The starting design was a 69-residue helical minibinder, modelled against a TubC N-terminal docking domain-containing protein from Methylobacter.

Target sequence: MSALLRIEKAGFKVYLDGDNLGISPAKDLTQPQREFLKSHKAEIITELSTYQKIINWLASIGEEDQLIINETIDCCKADPDTLSYFSQRADGITRPH

Starting binder: SPEEEWENYTLADLRAIAFIIERMIRRIEREGGGEKSRRELRRLQERLRNFREVVEIKKEEERRRRRAA

Modelled complex:
């Protein structure tokens, strides 16, 4: 389970805030959770940035249906092969077939 | 317009997103529901039909390009 998914499963919303992470509700974070976020910050930023690139790419090709976008991201979170496909498309890598 | 909506999709993109929509439909059908769920199901089914139609259009375009080459 990725670092982002672990903190989301604990009940927190995590988002990009400039070059940093935003956490909600921050007041409910325990000290171990704060240390986890601190030690995994770069990994979590990378994961969030990947999902944002997929969202931006979907919009760029005309997919703006929020329900479909949300399901796509949920599938990426649950299935590494799905994440790999959409990450490659968002980076401009052409699928062989 | 429908054609402008699909213009930037590749064939592979359409297939991948159609797979996502199929998953959503199966989930809603399994869970059942009230009127809101039935309206959403009809909307997703219509969108899936449109995607499949565009897939066929793009497949024919690719065949024409290969013959011309």
């Amino acid at each position: 389970m990725s670092a982002l998914l672990r903190i989301e499963k604990a009940g927190f919303k995590v988002y990009l805030d400039g070059d940093n992470l935003g956490i909600s509700p921050a007041k409910d974070l325990t000290q171990p959770q704060r240390e986890f976020l601190k030690s995994h910050k770069a990994e979590i930023i990378t994961e969030l940035s990947t999902y944002q690139k997929i969202i931006n790419w979907l919009a760029s090709i005309g997919e703006e249906d929020q329900l479909i976008i949300n399901e796509t991201i949920d599938c990426c979170k649950a299935d590494p092969d799905t994440l790999s496909y959409f990450s490659q498309r968002a980076d401009g890598i052409t699928r062989p077939h | 317009s429908p054609e402008e909506e699909w213009e930037n999709y590749t064939l592979a993109d359409l297939r991948a997103i159609a797979f996502i929509i199929e998953r959503m439909i199966r989930r809603i059908e399994r869970e059942g529901g009230g009127e809101k769920s039935r309206r959403e199901l009809r909307r997703l089914q219509e969108r899936l039909r449109n995607f499949r139609e565009v897939v066929e259009i793009k497949k024919e375009e690719e065949r024409r390009r290969r013959r011309a080459a």

The binder's second helix formed the middle of the interface. Its Asp13 and Ala16 met an aromatic patch around target Tyr85, while Ile20, Ile21 and Met24 lay along the target helix running through Leu67 and Cys75. Binder Arg23 and Arg27 paired with target Glu71, and the third helix presented Arg43 and Arg47 to target Asp65 and Glu63. A binder loop rested on target Ile61.

All structures and effects described here came from computation, not experiment. Each mutant was made from, and compared with, the best design so far, called the reference.

## Mutant 1: Glu5Gln and Asp13Phe

Predictions suggested that Glu5Gln with Asp13Phe might render the binder far less potent at binding than the reference. Binder Glu5 had only grazed target Ile61, whereas Asp13 had packed against target Trp57, hydrogen-bonded to Tyr85 and formed a salt bridge with Arg89. The mutant could not be placed reliably. Losing the aspartate's polar bonds seemed the likelier cause, though neither substitution was tested alone.

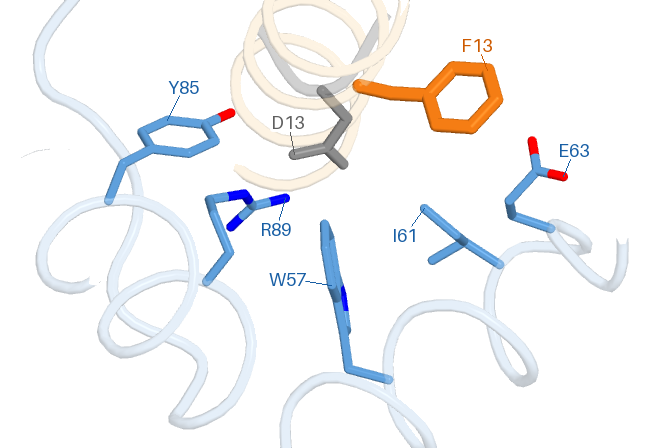
Asp13Phe laid onto the earlier pose, with the old side chain gray, the new one orange, and target Trp57, Ile61, Glu63, Tyr85 and Arg89 blue. Only one of the repeated predictions is pictured each time, with dashes for its possible hydrogen bonds; a bond that most other predictions lack is treated as absent in the text.

## Mutant 2: Tyr9Phe and Glu40Asn

The Tyr9Phe and Glu40Asn mutant was predicted to be a weaker binder than the reference. Binder Tyr9 had touched target Ile61 and hydrogen-bonded to Glu63, while binder Glu40 had rested on target Leu67. No dependable pose emerged, but phenylalanine lacks tyrosine's hydroxyl, so lost hydrogen bonding may have contributed.

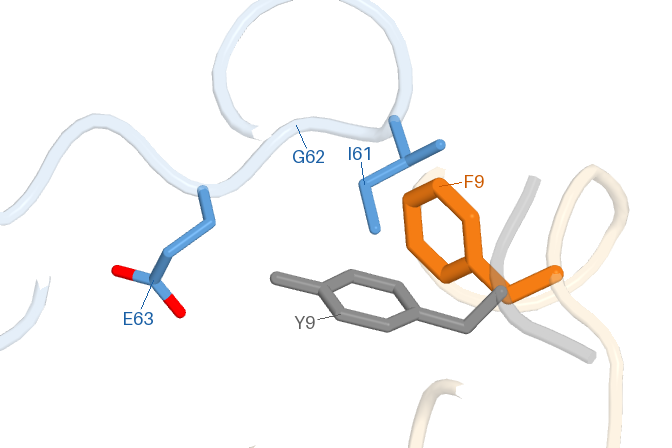
Tyr9Phe laid onto the earlier pose, beside target Ile61, Gly62 and Glu63.

## Mutant 3: Ala12Val and Arg43His

Ala12Val with Arg43His was set against the reference, and its predicted binding was inferior. The backbone of binder Ala12 had hydrogen-bonded to target Tyr85, and Arg43 had paired with target Asp65. With the new pose uncertain, both crowding by valine and loss of the salt bridge to a shorter, mostly neutral histidine remained plausible.

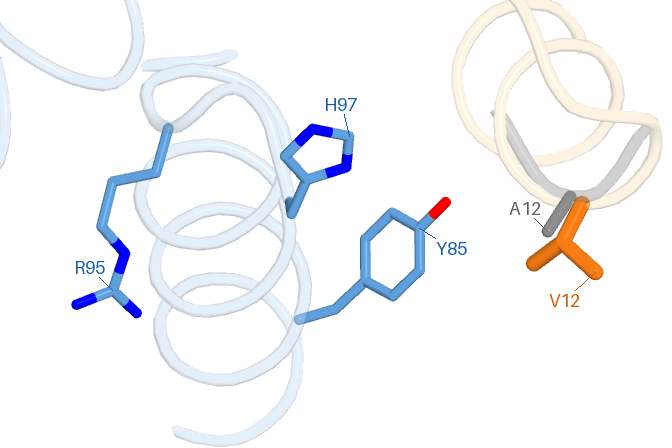
Ala12Val with target Tyr85, Arg95 and His97.

## Mutant 4: Ala16Tyr

Modelling indicated that Ala16Tyr might make the binder far more potent at binding than the reference. Alanine had touched target Tyr85 and Phe86 from the second helix. Tyrosine kept both contacts and reached target Thr82, while binder Thr10 gained a hydrogen bond to Tyr85. The ring probably covered aromatic surface that a methyl group had left open. This mutant became the reference.

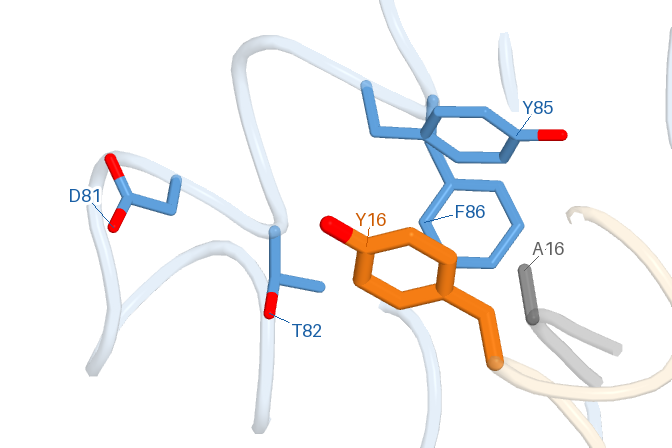
Ala16Tyr with target Asp81, Thr82, Tyr85 and Phe86.

## Mutant 5: Asp13Asn and Arg43Lys

The Asp13Asn and Arg43Lys mutant was computed to be a far weaker binder than the reference. Its placement was unresolved. Asparagine kept the shape of binder Asp13 but removed the charge facing target Arg89, whereas lysine kept the charge facing target Asp65 but changed its reach and geometry. Either modest-looking change could have mattered.

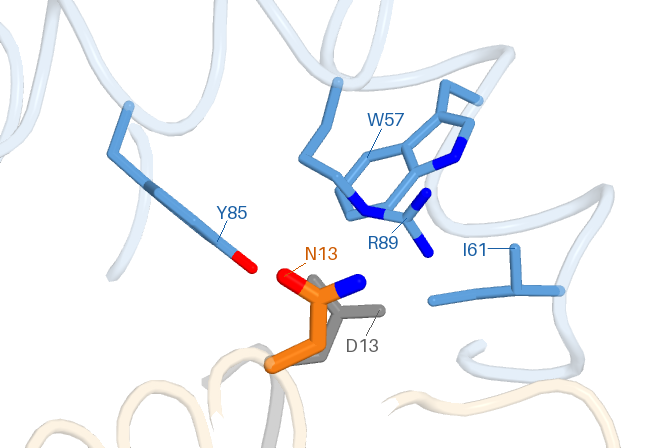
Asp13Asn laid onto the earlier pose, among target Trp57, Ile61, Tyr85 and Arg89.

## Mutant 6: Thr10Ile

Thr10Ile was compared with the reference, and its modelled binding was far inferior. In the binder's loop, Thr10 had hydrogen-bonded to target Tyr85 and touched Pro96. The mutant gave no trustworthy pose. Isoleucine is similarly branched but larger and without a hydroxyl, suggesting that this site suited a small polar residue.

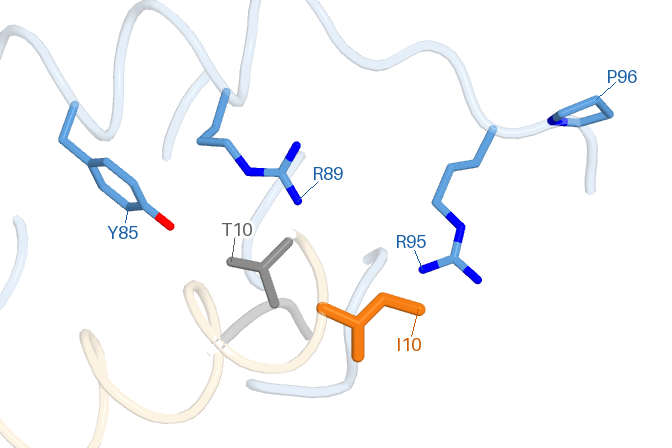
Thr10Ile with target Tyr85, Arg89, Arg95 and Pro96.

## Mutant 7: Phe51Trp

Phe51Trp was predicted to leave the binder far less potent at binding than the reference. On the third helix, Phe51 had only brushed target Glu63. Tryptophan hydrogen-bonded to it, and binder Ile17 gained packing against target Leu58 and Ile61. However, binder Asn8 lost contact with Ile61, Tyr9 lost a hydrogen bond to Glu63, and Thr10 lost its bond to target Tyr85. The larger ring apparently unsettled the binder's loop.

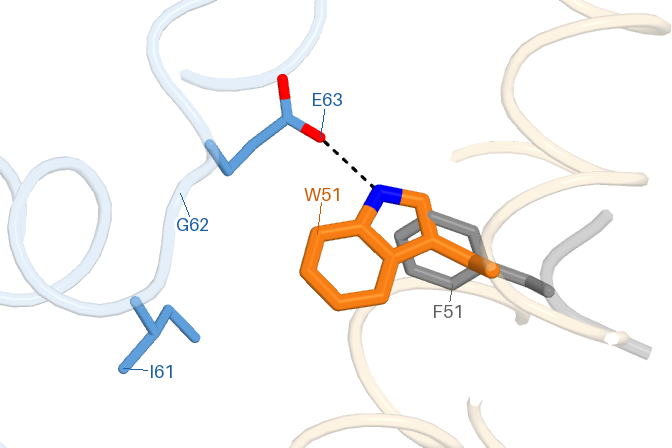
Phe51Trp with target Ile61, Gly62 and Glu63.

## Mutant 8: Asp13Met and Arg47Met

The Asp13Met and Arg47Met mutant was expected to be a far weaker binder than the reference. The original residues had formed salt bridges with target Arg89 and Glu63, respectively. No reliable arrangement was found, but uncharged methionine could replace neither pairing, a likely reason for the decline.

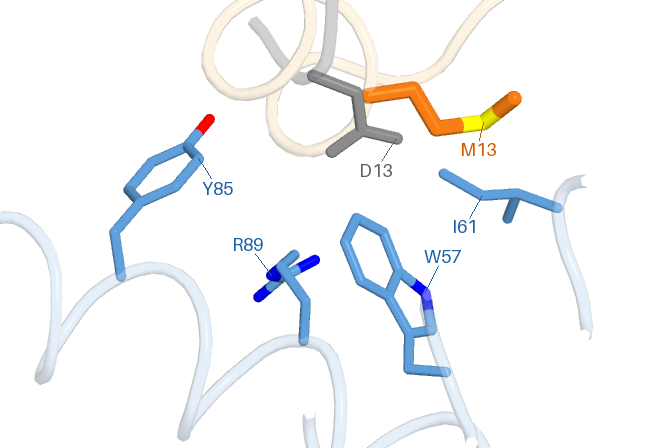
Asp13Met with target Trp57, Ile61, Tyr85 and Arg89.

## Mutant 9: Arg43Tyr

Arg43Tyr was set against the reference, and its computed binding was far inferior. The salt bridge to target Asp65 became a hydrogen bond. Binder Tyr9 also lost a hydrogen bond to target Glu63, and binder Arg47 came away from target Ile68. A neutral donor seemed a poor replacement for positive charge beside this acidic loop.

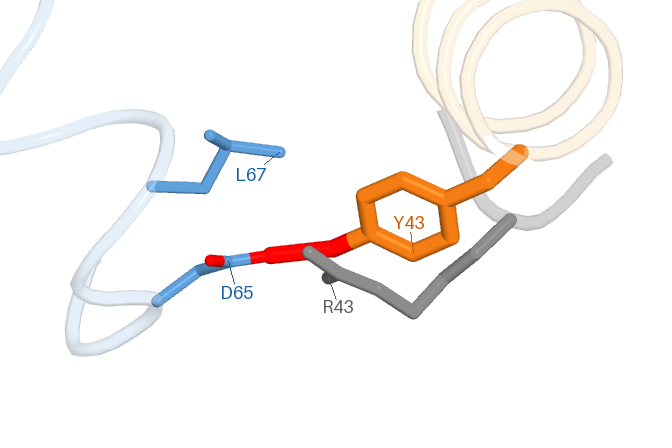
Arg43Tyr with target Asp65 and Leu67.

## Mutant 10: Ala12Gly and Arg27Lys

Predictions suggested that Ala12Gly with Arg27Lys might render the binder more potent at binding than the reference. Binder Ala12 had leaned on target Tyr85, which glycine scarcely touched, and lysine preserved the salt bridge to target Glu71. These contacts did not explain the gain, and neither substitution could be credited alone. Both were carried into the new reference.

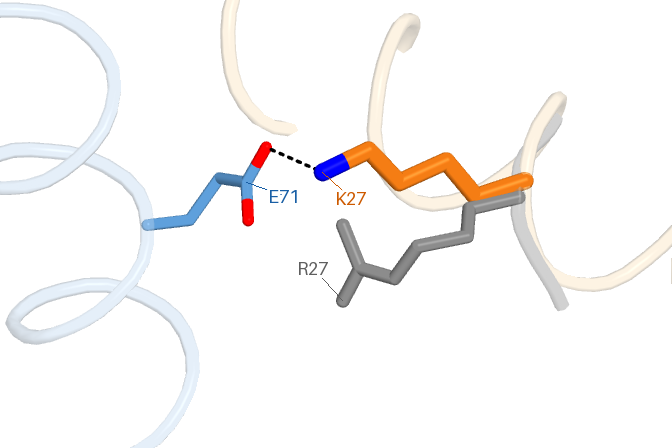
Arg27Lys with target Glu71.

## Mutant 11: Gly12Tyr and Leu44Ile

The Gly12Tyr and Leu44Ile mutant was modelled as a far weaker binder than the reference. Binder Gly12 had skimmed target Tyr85, and Leu44 had packed against target Ile68. The new pose was doubtful. Tyrosine may have crowded the aromatic patch, or isoleucine's branching may have disturbed the third helix's fit.

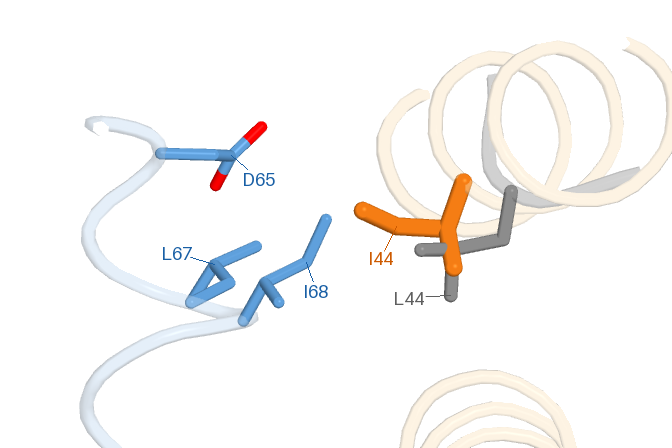
Leu44Ile with target Asp65, Leu67 and Ile68.

## Mutant 12: Asn8Asp and Thr10Ile

Asn8Asp with Thr10Ile was compared with the reference, and its predicted binding was far inferior. Binder Asn8 had touched target Ile61, and Thr10 had hydrogen-bonded to target Tyr85. The mutant could not be positioned with confidence. Thr10Ile had already been costly alone, so the aspartate's effect remained unknown.

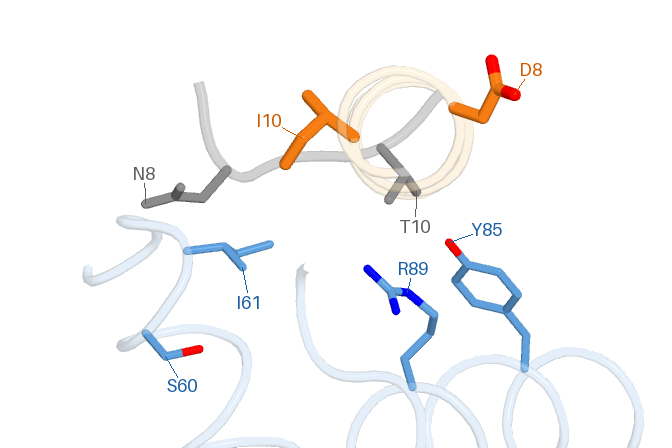
Thr10Ile and Asn8Asp with target Ser60, Ile61, Tyr85 and Arg89.

## Mutant 13: Arg47Glu

Modelling suggested that Arg47Glu might make the binder far less potent at binding than the reference. Arginine had paired with target Glu63 and lain against Ile68. Although no firm pose resulted, reversing the charge probably turned attraction to the target's acidic loop into repulsion.

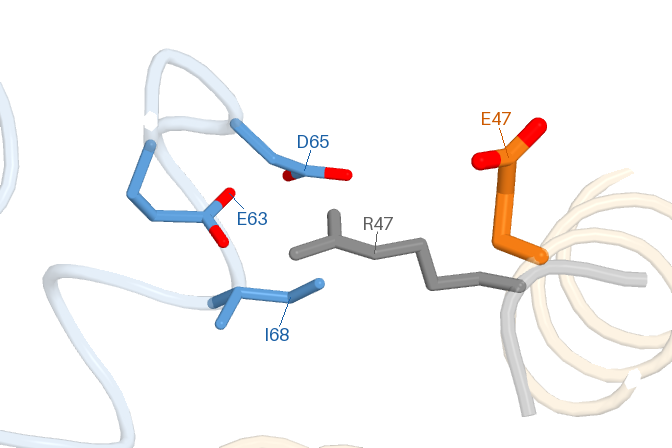
Arg47Glu laid onto the earlier pose, near target Glu63, Asp65 and Ile68.

## Mutant 14: Glu40Asp

The Glu40Asp mutant was predicted to be roughly equivalent to the reference as a binder. Both acidic side chains packed against target Leu67 from the third helix, so the difference in length apparently mattered little. The reference kept Glu40.

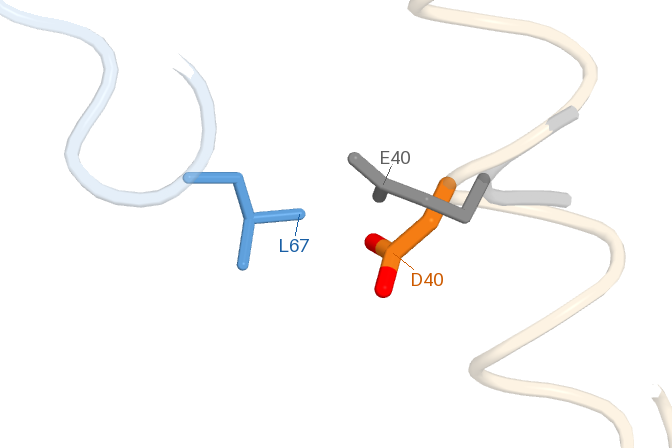
Glu40Asp with target Leu67.

## Mutant 15: Asn8Tyr

Asn8Tyr was set against the reference, and its computed binding was essentially indistinguishable. Tyrosine rested on target Ile61 as asparagine had, and the ring seemed to find nothing further to grip from this loop position. The substitution was not kept.

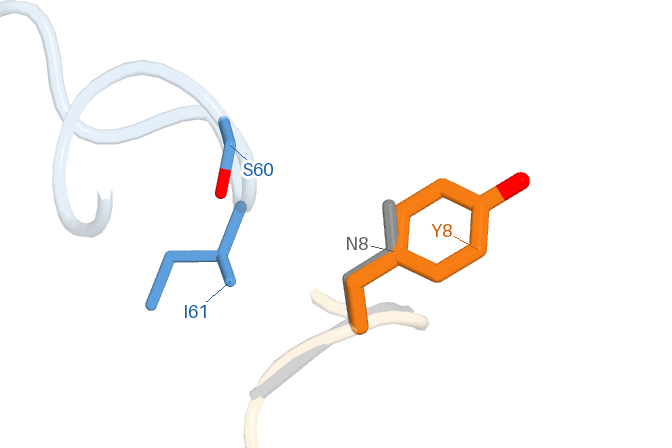
Asn8Tyr with target Ser60 and Ile61.

## Mutant 16: Tyr16Ala

Tyr16Ala was predicted to render the binder far less potent at binding than the reference. Alanine still touched target Tyr85 and Phe86 but no longer reached Thr82. Binder Thr10, Ile20 and Leu44 lost their contacts with target Tyr85, Phe86 and Ile68, respectively, although binder Gly12 gained a backbone hydrogen bond to Tyr85. The tyrosine thus appeared to help seat the wider interface.

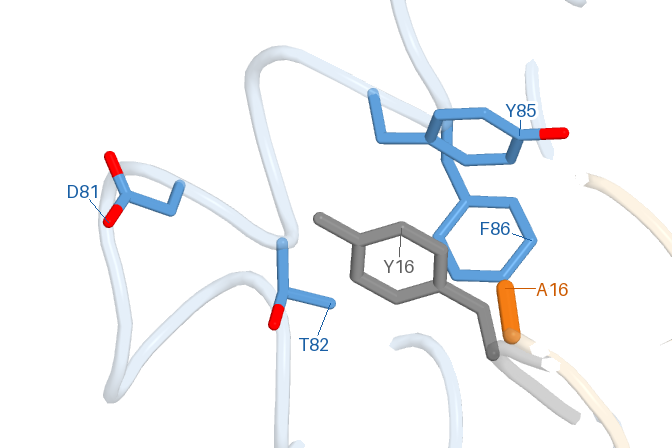
Tyr16Ala with target Asp81, Thr82, Tyr85 and Phe86.

## What the predictions favored

The best design was mutant 10, which carried Ala12Gly, Ala16Tyr and Arg27Lys. Its interface was confidently modelled, and its predicted binding was far better than that of the starting design.

Final binder: SPEEEWENYTLGDLRYIAFIIERMIRKIEREGGGEKSRRELRRLQERLRNFREVVEIKKEEERRRRRAA

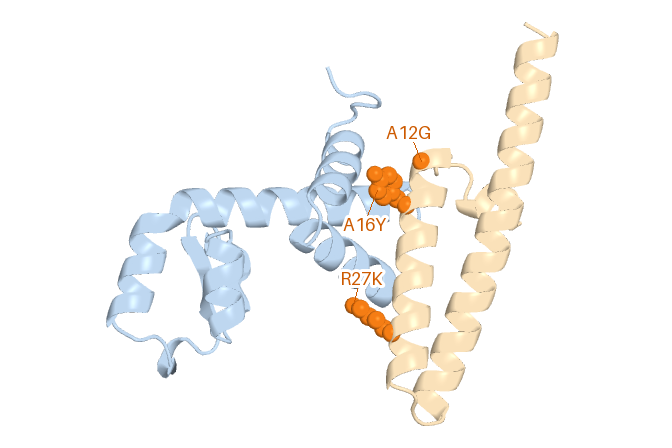
The final complex, with the target pale blue, the binder pale orange, and side chains differing from the start as orange spheres.

The predictions most clearly favored tyrosine at binder position 16, against target Thr82, Tyr85 and Phe86. Nearby, they favored a small polar Thr10 and, judging only from paired substitutions, an acidic Asp13 facing target Arg89 and a very small residue at position 12. Binder Arg43 and Arg47 supplied the positive charges preferred opposite target Asp65 and Glu63.

Hydrophobic Ile20, Ile21 and Met24 formed the binder's central packing but were never varied, while basic residues at positions 23 and 27 paired with target Glu71. Binder positions 8 and 40 tolerated tyrosine and aspartate, respectively. The predictions argued against removing or reversing the paired charges, stripping hydroxyls from the binder's loop, or enlarging Phe51 to tryptophan, whose new contacts came with the loss of existing ones.